Designing a nanobody against a DUF2185 domain

The site on this DUF2185 domain-containing protein from Pseudomonadota mixes hydrophobic side chains with acidic and polar ones. A binder must cover the former without leaving the latter stripped of water and short of partners.

Target sequence: MSHSNAFEESAWPFDAAINAASFTTKYVLDGSLPILEVYHDHDGDWQFMCGTTNASADAKVVCLGCMIDCDPTLVQLADLPEGWLAHRESPAQPWARESYEDSDAANEA

Starting nanobody: QVQLQESGGGLVQPGGSLRLSCAASGDDVKFYEVGWYRQAPGHQRELVAVKITSVFVSYTESVKGRFTISRDNARKMVYLQMNSLKPEDTAVYYCNAASLRLIDGEFVTYDYWGQGTQVTVSS

Predicted starting complex, target first:
């Protein structure tokens, strides 16, 4: 029994709205690969990656609340700061966090 | 409305470099996708490079390792660094950007295009 309203306004842990756009891969959406890398981008976007592809053709947009419904462990990352990523070896392992440089800023450095 | 304007095109010798710029103006709209396309005479417009958010990047095979797409989110700028230019890179280059809006519970994509800038590579 799942419903998107399990995260009512006062219980929703992310600063971003529950219906905010988030980005993932088609393999996460079709269930063939798990979420292993999460980016809270420098401009506030959330990205939920399978760790196998960064090709633009594989990108999909979904609502943030829908991603949390699909993988409730993602609520553990609600306090991940902008410019940080989290990664794990498998869904059964804990998240490890690190900051990352904007790719364009890193190119300048 | 949003306007995109390219600059930085010109005439260059083979092996040379150019940096194309694309400035967005008008309504303050967040772009989730930016890209560069090109069209040579007698050919269809083709993708050169596309970047979606910070993590998704793709290049057409013929430019990999020579061209780099980047953006400056604060200034609403998109760039294409073109190195090791070849005569077959001669084309009009177009900036493309896409925004995303939530309308009635659905995400709707809006595309914007620049007017193009000519790049000519000849000896």
């Amino acid at each position: 029994m799942s419903h998107s309203n399990a995260f009512e306004e006062s219980a929703w842990p992310f600063d971003a709205a529950i219906n905010a756009a988030s980005f993932t891969t088609k393999y996460v959406l079709d269930g063939s690969l798990p979420i292993l890398e999460v980016y809270h981008d420098h401009d506030g976007d959330w990205q939920f990656m399978c760790g196998t592809t960064n090709a633009s053709a594989d990108a999909k947009v979904v609502c943030l609340g829908c991603m949390i419904d699909c993988d409730p462990t993602l609520v553990q990352l609600a306090d991940l700061p902008e410019g940080w990523l989290a990664h794990r070896e498998s869904p059964a392992q804990p998240w490890a966090r690190e900051s990352y440089e904007d790719s364009d800023a890193a190119n300048e450095a | 409305q949003v306007q995109l304007q390219e600059s930085g095109g010109g005439l260059v010798q083979p092996g040379g470099s150019l940096r194309l710029s694309c400035a967005a103006s008008g309504d303050d709209v967040k772009f989730y996708e930016v890209g560069w396309y090109r069209q040579a005479p007698g050919h269809q417009r083709e993708l050169v490079a596309v970047k979606i958010t910070s993590v998704f990047v793709s290049y057409t095979e013929s430019v990999k390792g020579r061209f780099t797409i980047s953006r400056d989110n604060a200034r609403k700028m998109v760039y294409l660094q073109m190195n090791s230019l070849k005569p077959e890179d001669t084309a009009v280059y177009y900036c493309n950007a896409a925004s995303l809006r939530l309308i009635d519970g659905e995400f709707v994509t809006y595309d914007y295009w620049g007017q193009g800038t000519q790049v000519t590579v000849s000896s």

Nothing here has been measured: all structures and effects on binding are computed predictions. Numbering is sequential along each chain, not by an antibody scheme. Mutations are always in the binder, and each variant is made from and compared with the incumbent, the best design so far.

1. Does F56L with F107M help or hurt? Result: It is predicted to hurt badly. In CDR2, Leu56 loses the ring's contact with target Thr25, and neighbouring backbone hydrogen bonds to target Asn54 vanish. In CDR3, Met107 misses target Val62. Broad rings may cover these surfaces better, though the mutations are not separated.

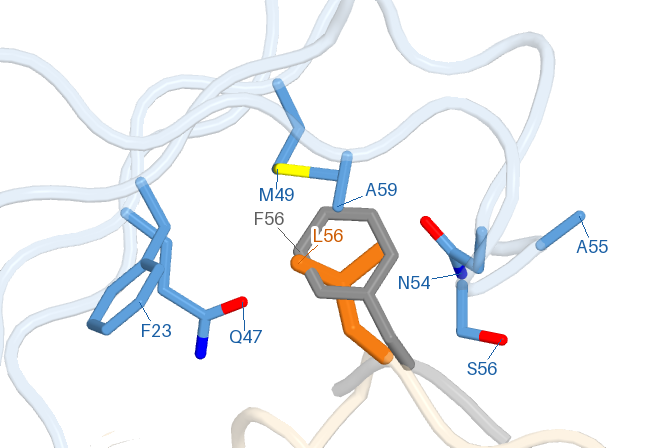
F56L near target Met49, Asn54 and Ala59, with the old side chain gray, the new one orange and target residues blue. In every panel, a dashed line is a polar contact in that particular model; the text counts only contacts that most of the models share.

2. Will the target be bound less tightly after Y32L and S54T? Result: Yes, less tightly, by prediction. Leu32 in CDR1 still meets target Phe23, but without an aromatic face. Thr54 in CDR2 keeps the hydrogen bond to target Asp41 and drops the one to Gln47. Either change could be responsible.

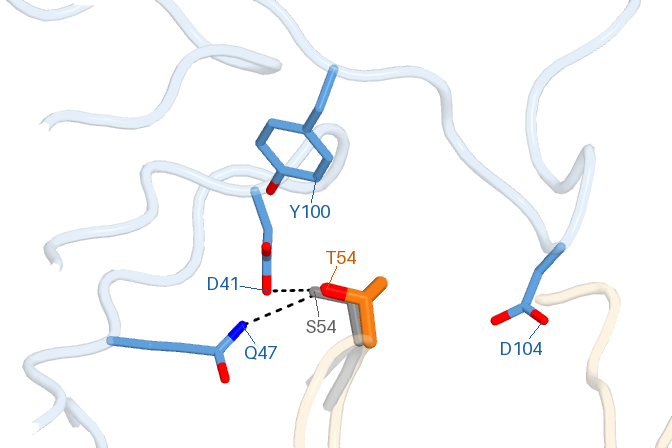
S54T near target Asp41 and Gln47.

3. What consequence do S54T and L102V have for binding? Result: Essentially none is predicted, and the incumbent stays. This time Thr54 hydrogen-bonds to both target Asp41 and Gln47, while the shorter Val102 in CDR3 only grazes target Asn19. Threonine seems tolerable, which casts suspicion on Y32L in the previous variant.

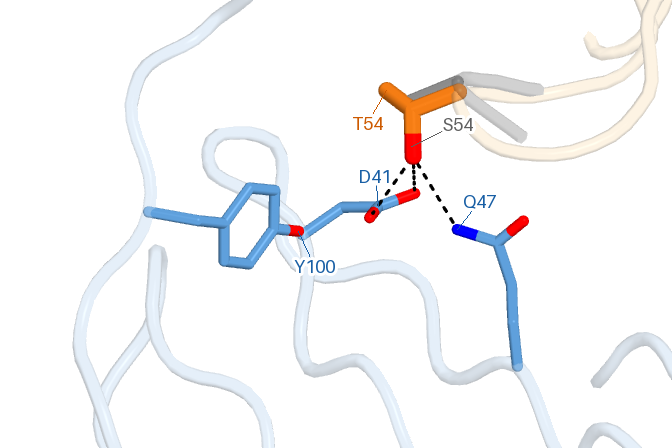
S54T beside target Asp41, Gln47 and Tyr100.

4. Is the Y32I, S54G variant an improvement or a regression? Result: A predicted regression. Ile32 still touches target Phe23, but Gly54 has no hydroxyl for target Asp41 and Gln47, and binder Lys30 loses its salt bridge to target Asp43. Both the missing ring and the lost polar contacts may matter.

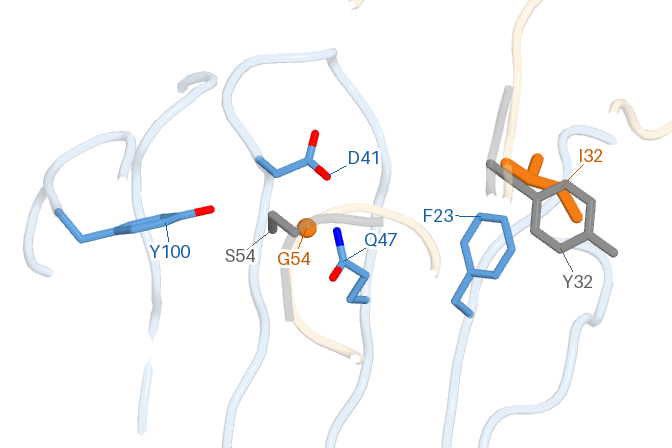
S54G and Y32I with target Phe23, Asp41 and Gln47.

5. Does I52G with S58H help or hurt? Result: It is predicted to hurt badly. No reliable pose emerges, so the new contacts are unknown. In the incumbent's CDR2, Ile52 rests against target Ser56 and Ala59, and Ser58 hydrogen-bonds to that same helical serine.

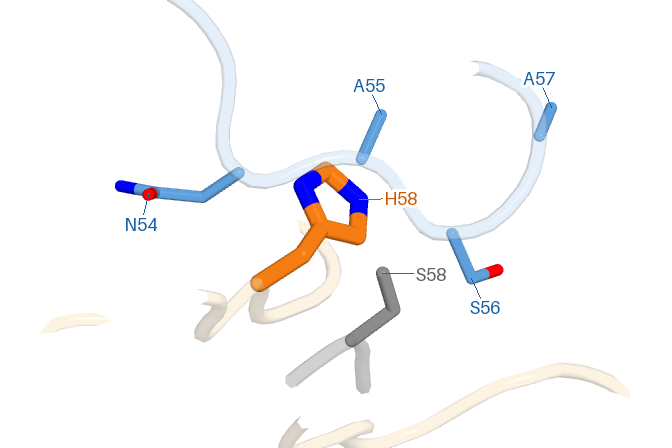
S58H near target Ala55, Ser56 and Ala57.

6. Will the target be bound less tightly after K51R, I52L and V55I? Result: Yes, far less tightly in the model. Within CDR2, Arg51 gains a salt bridge to target Asp104, Leu52 trades target Ala59 for Phe23, and Ile55 loses the backbone hydrogen bond to target Asn54. These contacts do not readily explain so large a loss.

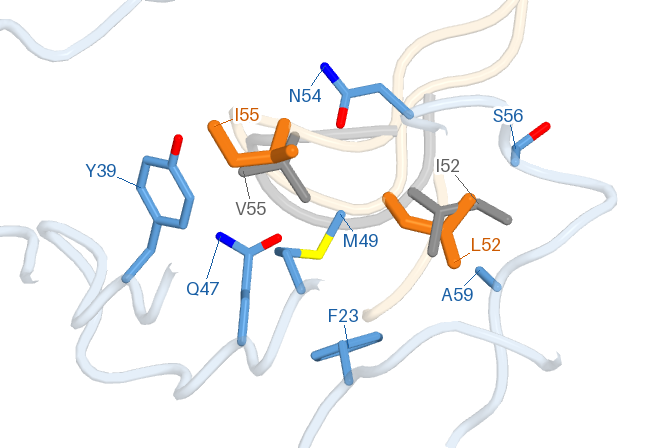
V55I and I52L among target Phe23, Tyr39, Gln47, Met49 and Ser56.

7. What consequence does Y32F have for binding? Result: Predicted binding becomes stronger, and this variant becomes the incumbent. The ring stays against target Phe23, which binder Leu100 now also touches, although Val55 of the binder loses a backbone hydrogen bond. Shedding the hydroxyl plausibly suits this hydrophobic spot.

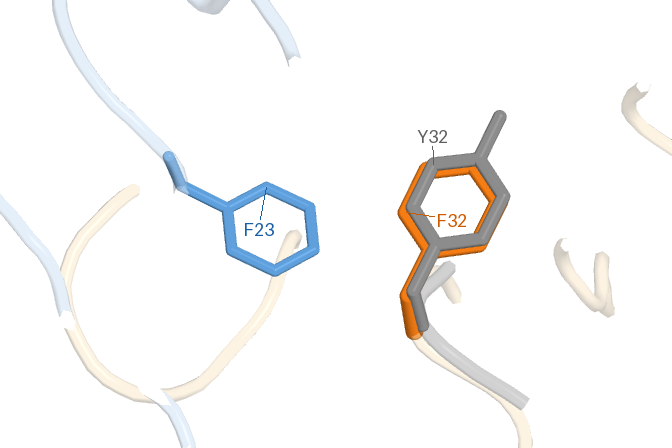
Y32F beside target Phe23.

8. Is the F56L, L102I, F107T variant an improvement or a regression? Result: A large predicted regression. Leu56 gives up target Thr25 and Ser56, and Ile102 shifts from target Asn19 to Ala21. Small, polar Thr107 all but abandons the target patch around Ala21, Val61 and Cys63. Lost hydrophobic coverage is the likely cause.

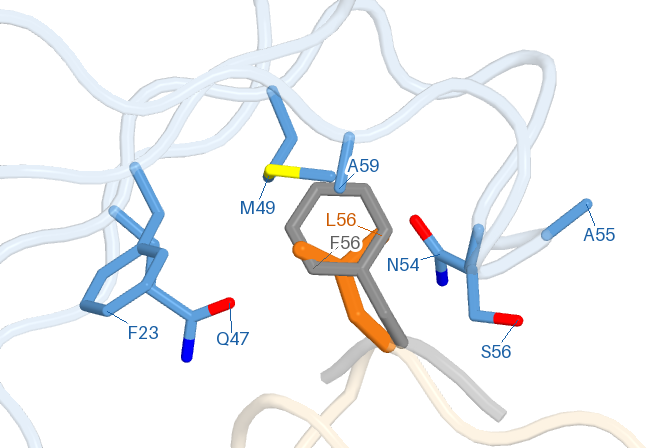
F56L with target Met49, Asn54, Ser56 and Ala59.

9. Does V50Q with T53L help or hurt? Result: It is predicted to help, and both CDR2 mutations are carried forward. Gln50 hydrogen-bonds to target Ser56, which valine hardly reached. Leu53 adds target Asp45 to its contacts with Phe23 and Gln47, and binder Val55 gains backbone hydrogen bonds to target Gln47 and Asn54. Longer side chains seem to fill the interface better, with the credit undivided.

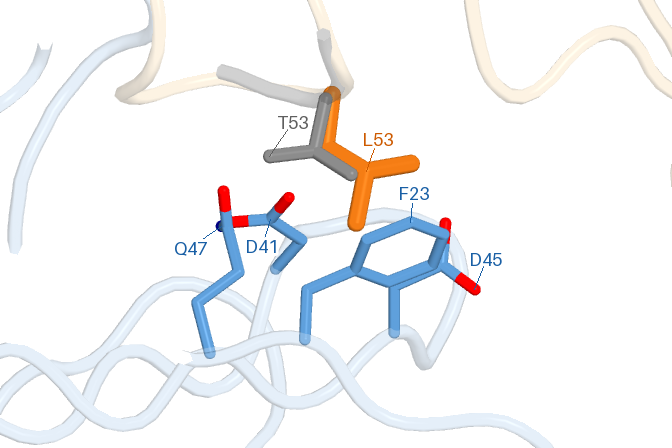
T53L near target Phe23, Asp45 and Gln47.

10. Will the target be bound less tightly after S58F and Y59V? Result: No, about equally tightly by prediction, so neither is kept. Phe58 forfeits serine's hydrogen bonds to target Ser56, but binder Val57 gains a backbone bond there, perhaps compensating. Binder position 59, also in CDR2, makes no lasting contact either way.

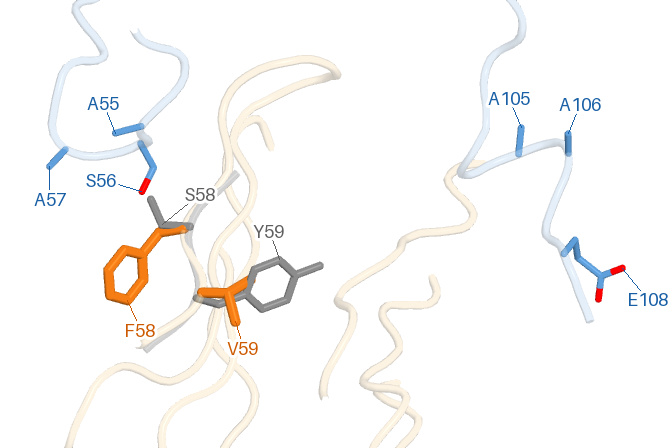
S58F and Y59V near target Ala55, Ser56 and Ala57.

11. What consequence do V55L and F56L have for binding? Result: Predicted binding becomes much weaker. Leu55 loses target Met49 and the backbone bonds to Gln47 and Asn54, while Leu56 falls short of target Thr24 and Thr25. The original pair probably fits these strands more closely, a fit that hydrophobicity alone cannot supply.

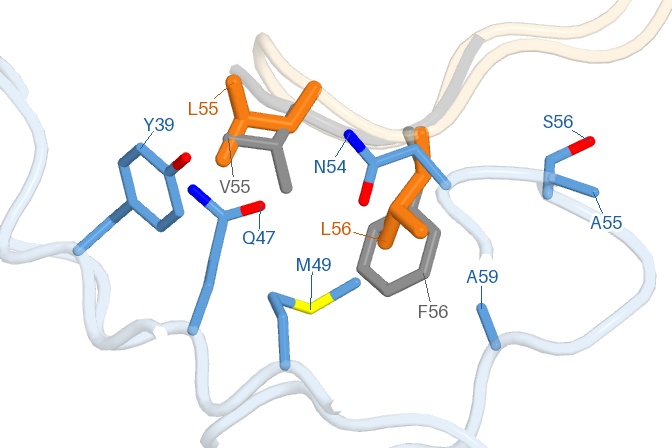
F56L and V55L with target Tyr39, Gln47, Met49 and Asn54.

12. Is the F32L variant an improvement or a regression? Result: A predicted regression. Leucine still touches target Phe23, but binder Lys30 loses its salt bridge to target Asp43, and binder Asp72 lies near the like-charged target Glu108. This lone mutation suggests that a ring at position 32 seats the binder better.

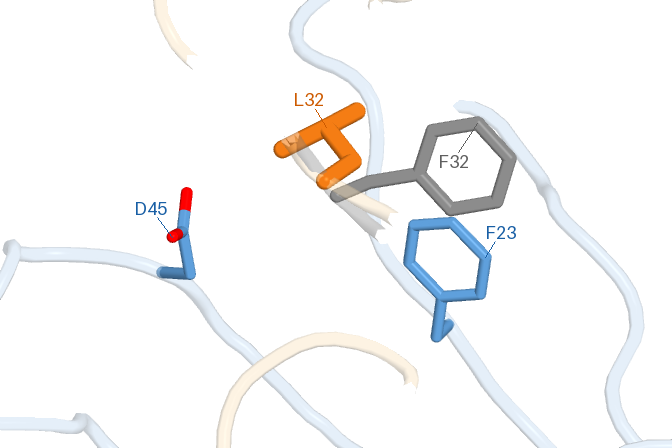
F32L near target Phe23 and Asp45.

13. Does combining Q50V, L53G and F56M help or hurt? Result: It is predicted to hurt. Val50 holds target Ser56 only through a backbone hydrogen bond, and Gly53 leaves target Phe23 and Asp45. Flexible Met56 reaches target Phe23 and Gln47 but not Thr24 or Thr25. The new contacts apparently fail to repay the lost bulk.

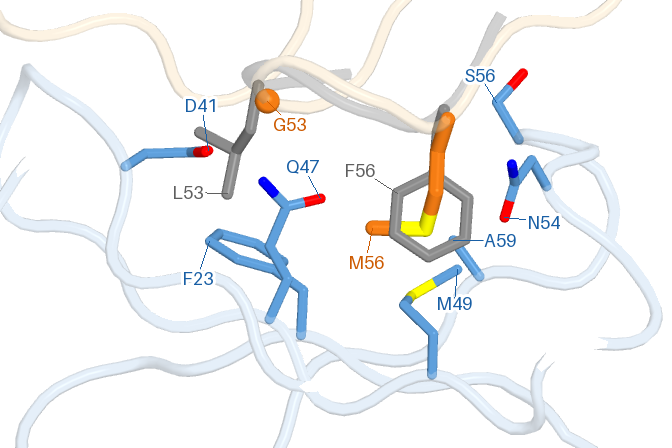
F56M and L53G among target Phe23, Asp41, Gln47 and Met49.

14. Will the target be bound less tightly after L53F, S54K and T109E? Result: No, more tightly in the model, and all three enter the incumbent. Phe53 keeps leucine's contacts with target Phe23, Asp45 and Gln47. Lys54 replaces serine's side-chain hydrogen bonds with salt bridges to target Asp43, Asp102 and Asp104, though binder Lys30 lets go of Asp43. Glu109 in CDR3 makes no stable contact. Charge pairing with the acidic loops is a plausible explanation, but no variant isolates it.

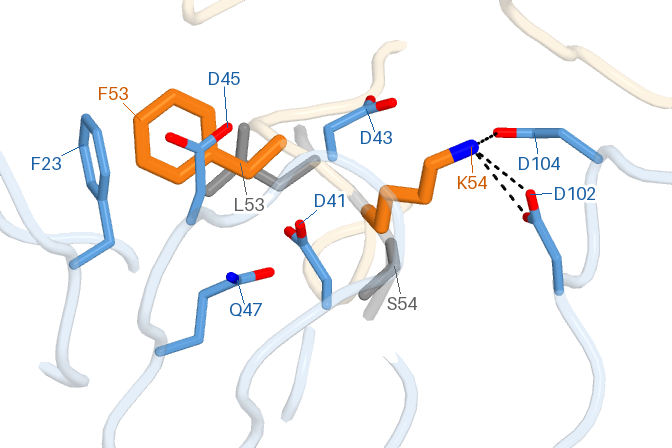
S54K and L53F with target Phe23, Asp43, Asp45, Asp102 and Asp104.

15. What consequence does F107D have for binding? Result: Predicted binding becomes much weaker. Phenylalanine covered target Ala21, Val61 and Cys63, whereas aspartate merely brushes Val61. Binder Phe32 also parts from target Phe23. A short, charged side chain appears ill suited to this nonpolar patch.

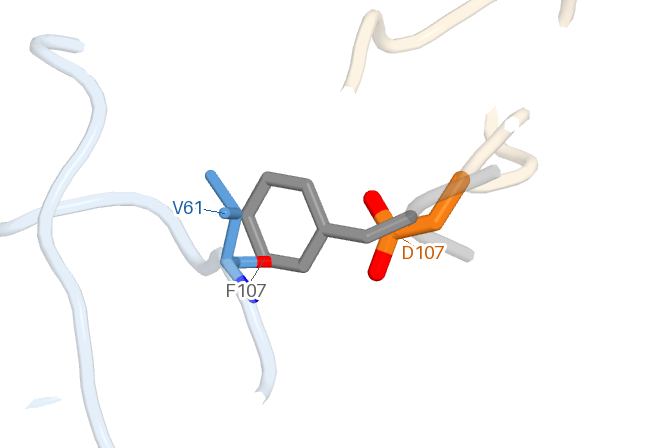
F107D near target Val61, with the old binder laid onto the new pose.

16. Is the F53W, F107V variant an improvement or a regression? Result: A large predicted regression. The model cannot place the binder with confidence. Tryptophan might crowd the space by target Phe23 and Gln47, or valine might leave target Val61 and Cys63 uncovered, but both ideas are conjecture.

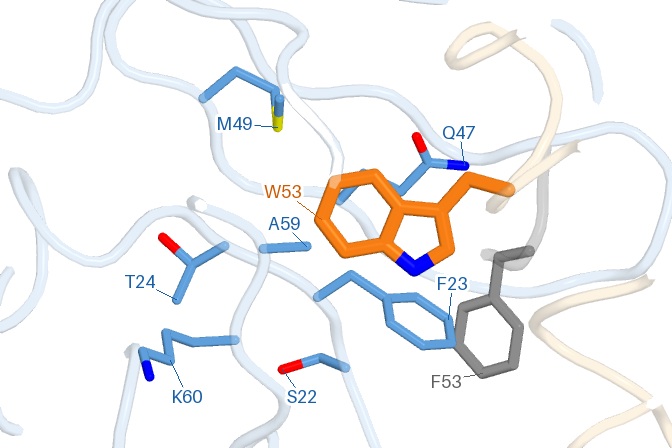
F53W near target Phe23, Gln47 and Met49.

17. Does combining F32D, K51L and V57Y help or hurt? Result: It is predicted to hurt badly. Asp32 nearly loses target Phe23, and Leu51 gives up lysine's hydrogen bond to target Ser103 and salt bridge to Asp104. Tyr57 gains contacts with target Ala106 and Asn107, seemingly too little to offset losing a ring and making the binder more negative against an acidic surface.

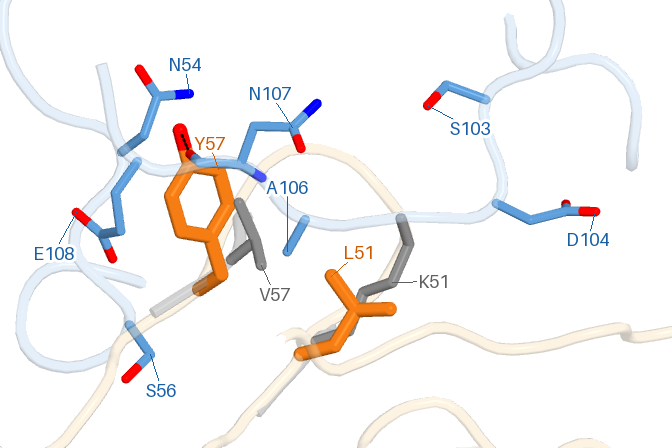
V57Y and K51L near target Asn54, Ser103, Asp104 and Asn107.

18. Will the target be bound less tightly after F32L, F53Y and F56W? Result: Yes, far less tightly by prediction, with no trustworthy pose to inspect. All three replaced phenylalanines touched target Phe23. F32L was already unfavorable alone, so the effects of the added hydroxyl and the larger ring remain unknown.

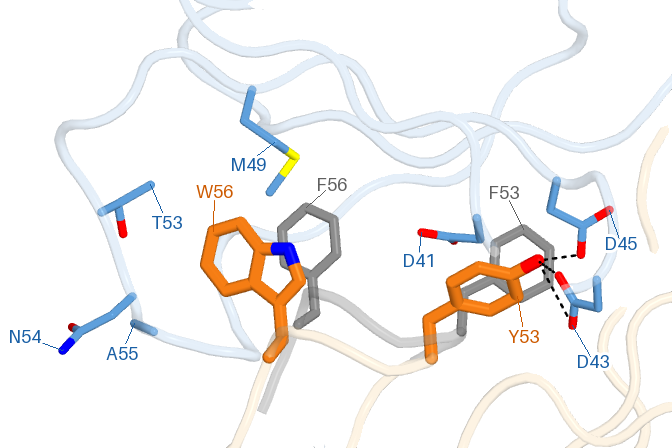
F56W and F53Y near target Asp41, Asp45, Met49 and Asn54.

The best design is variant 14, predicted to bind far better than the start. It carries Y32F, V50Q, T53F, S54K and T109E, and its modelled interface is confident.

Final sequence: QVQLQESGGGLVQPGGSLRLSCAASGDDVKFFEVGWYRQAPGHQRELVAQKIFKVFVSYTESVKGRFTISRDNARKMVYLQMNSLKPEDTAVYYCNAASLRLIDGEFVEYDYWGQGTQVTVSS

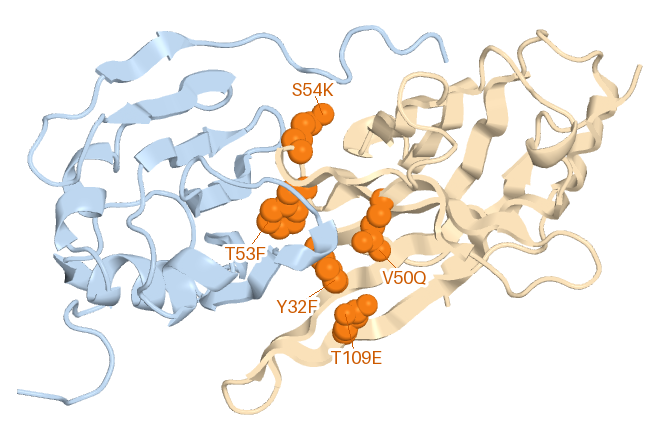
The final complex, with the target pale blue, the binder pale orange and side chains that differ from the start as orange spheres.

The predictions favor a binder that lays aromatic rings over the target's nonpolar strands and offers positive charge to its acidic loops. Phenylalanine is best supported at binder position 32, against target Phe23, and at 107, against target Ala21, Val61 and Cys63. Evidence from combined mutations also favors Phe56 across target Thr25 and Met49, leucine or phenylalanine at 53, and retaining Ile52 and Val55. Around this core, the best design places binder Gln50 by target Ser56, and binder Lys51 and Lys54 by the target's aspartates. Binder positions 58, 59 and 102 look more forgiving.

The predictions argue against aliphatic replacements at binder position 32, aspartate at 107 and, less directly, shrinking Phe56 or putting glycine at 52, 53 or 54. Extra bulk is no safe choice either, since neither tryptophan variant yields a reliable pose.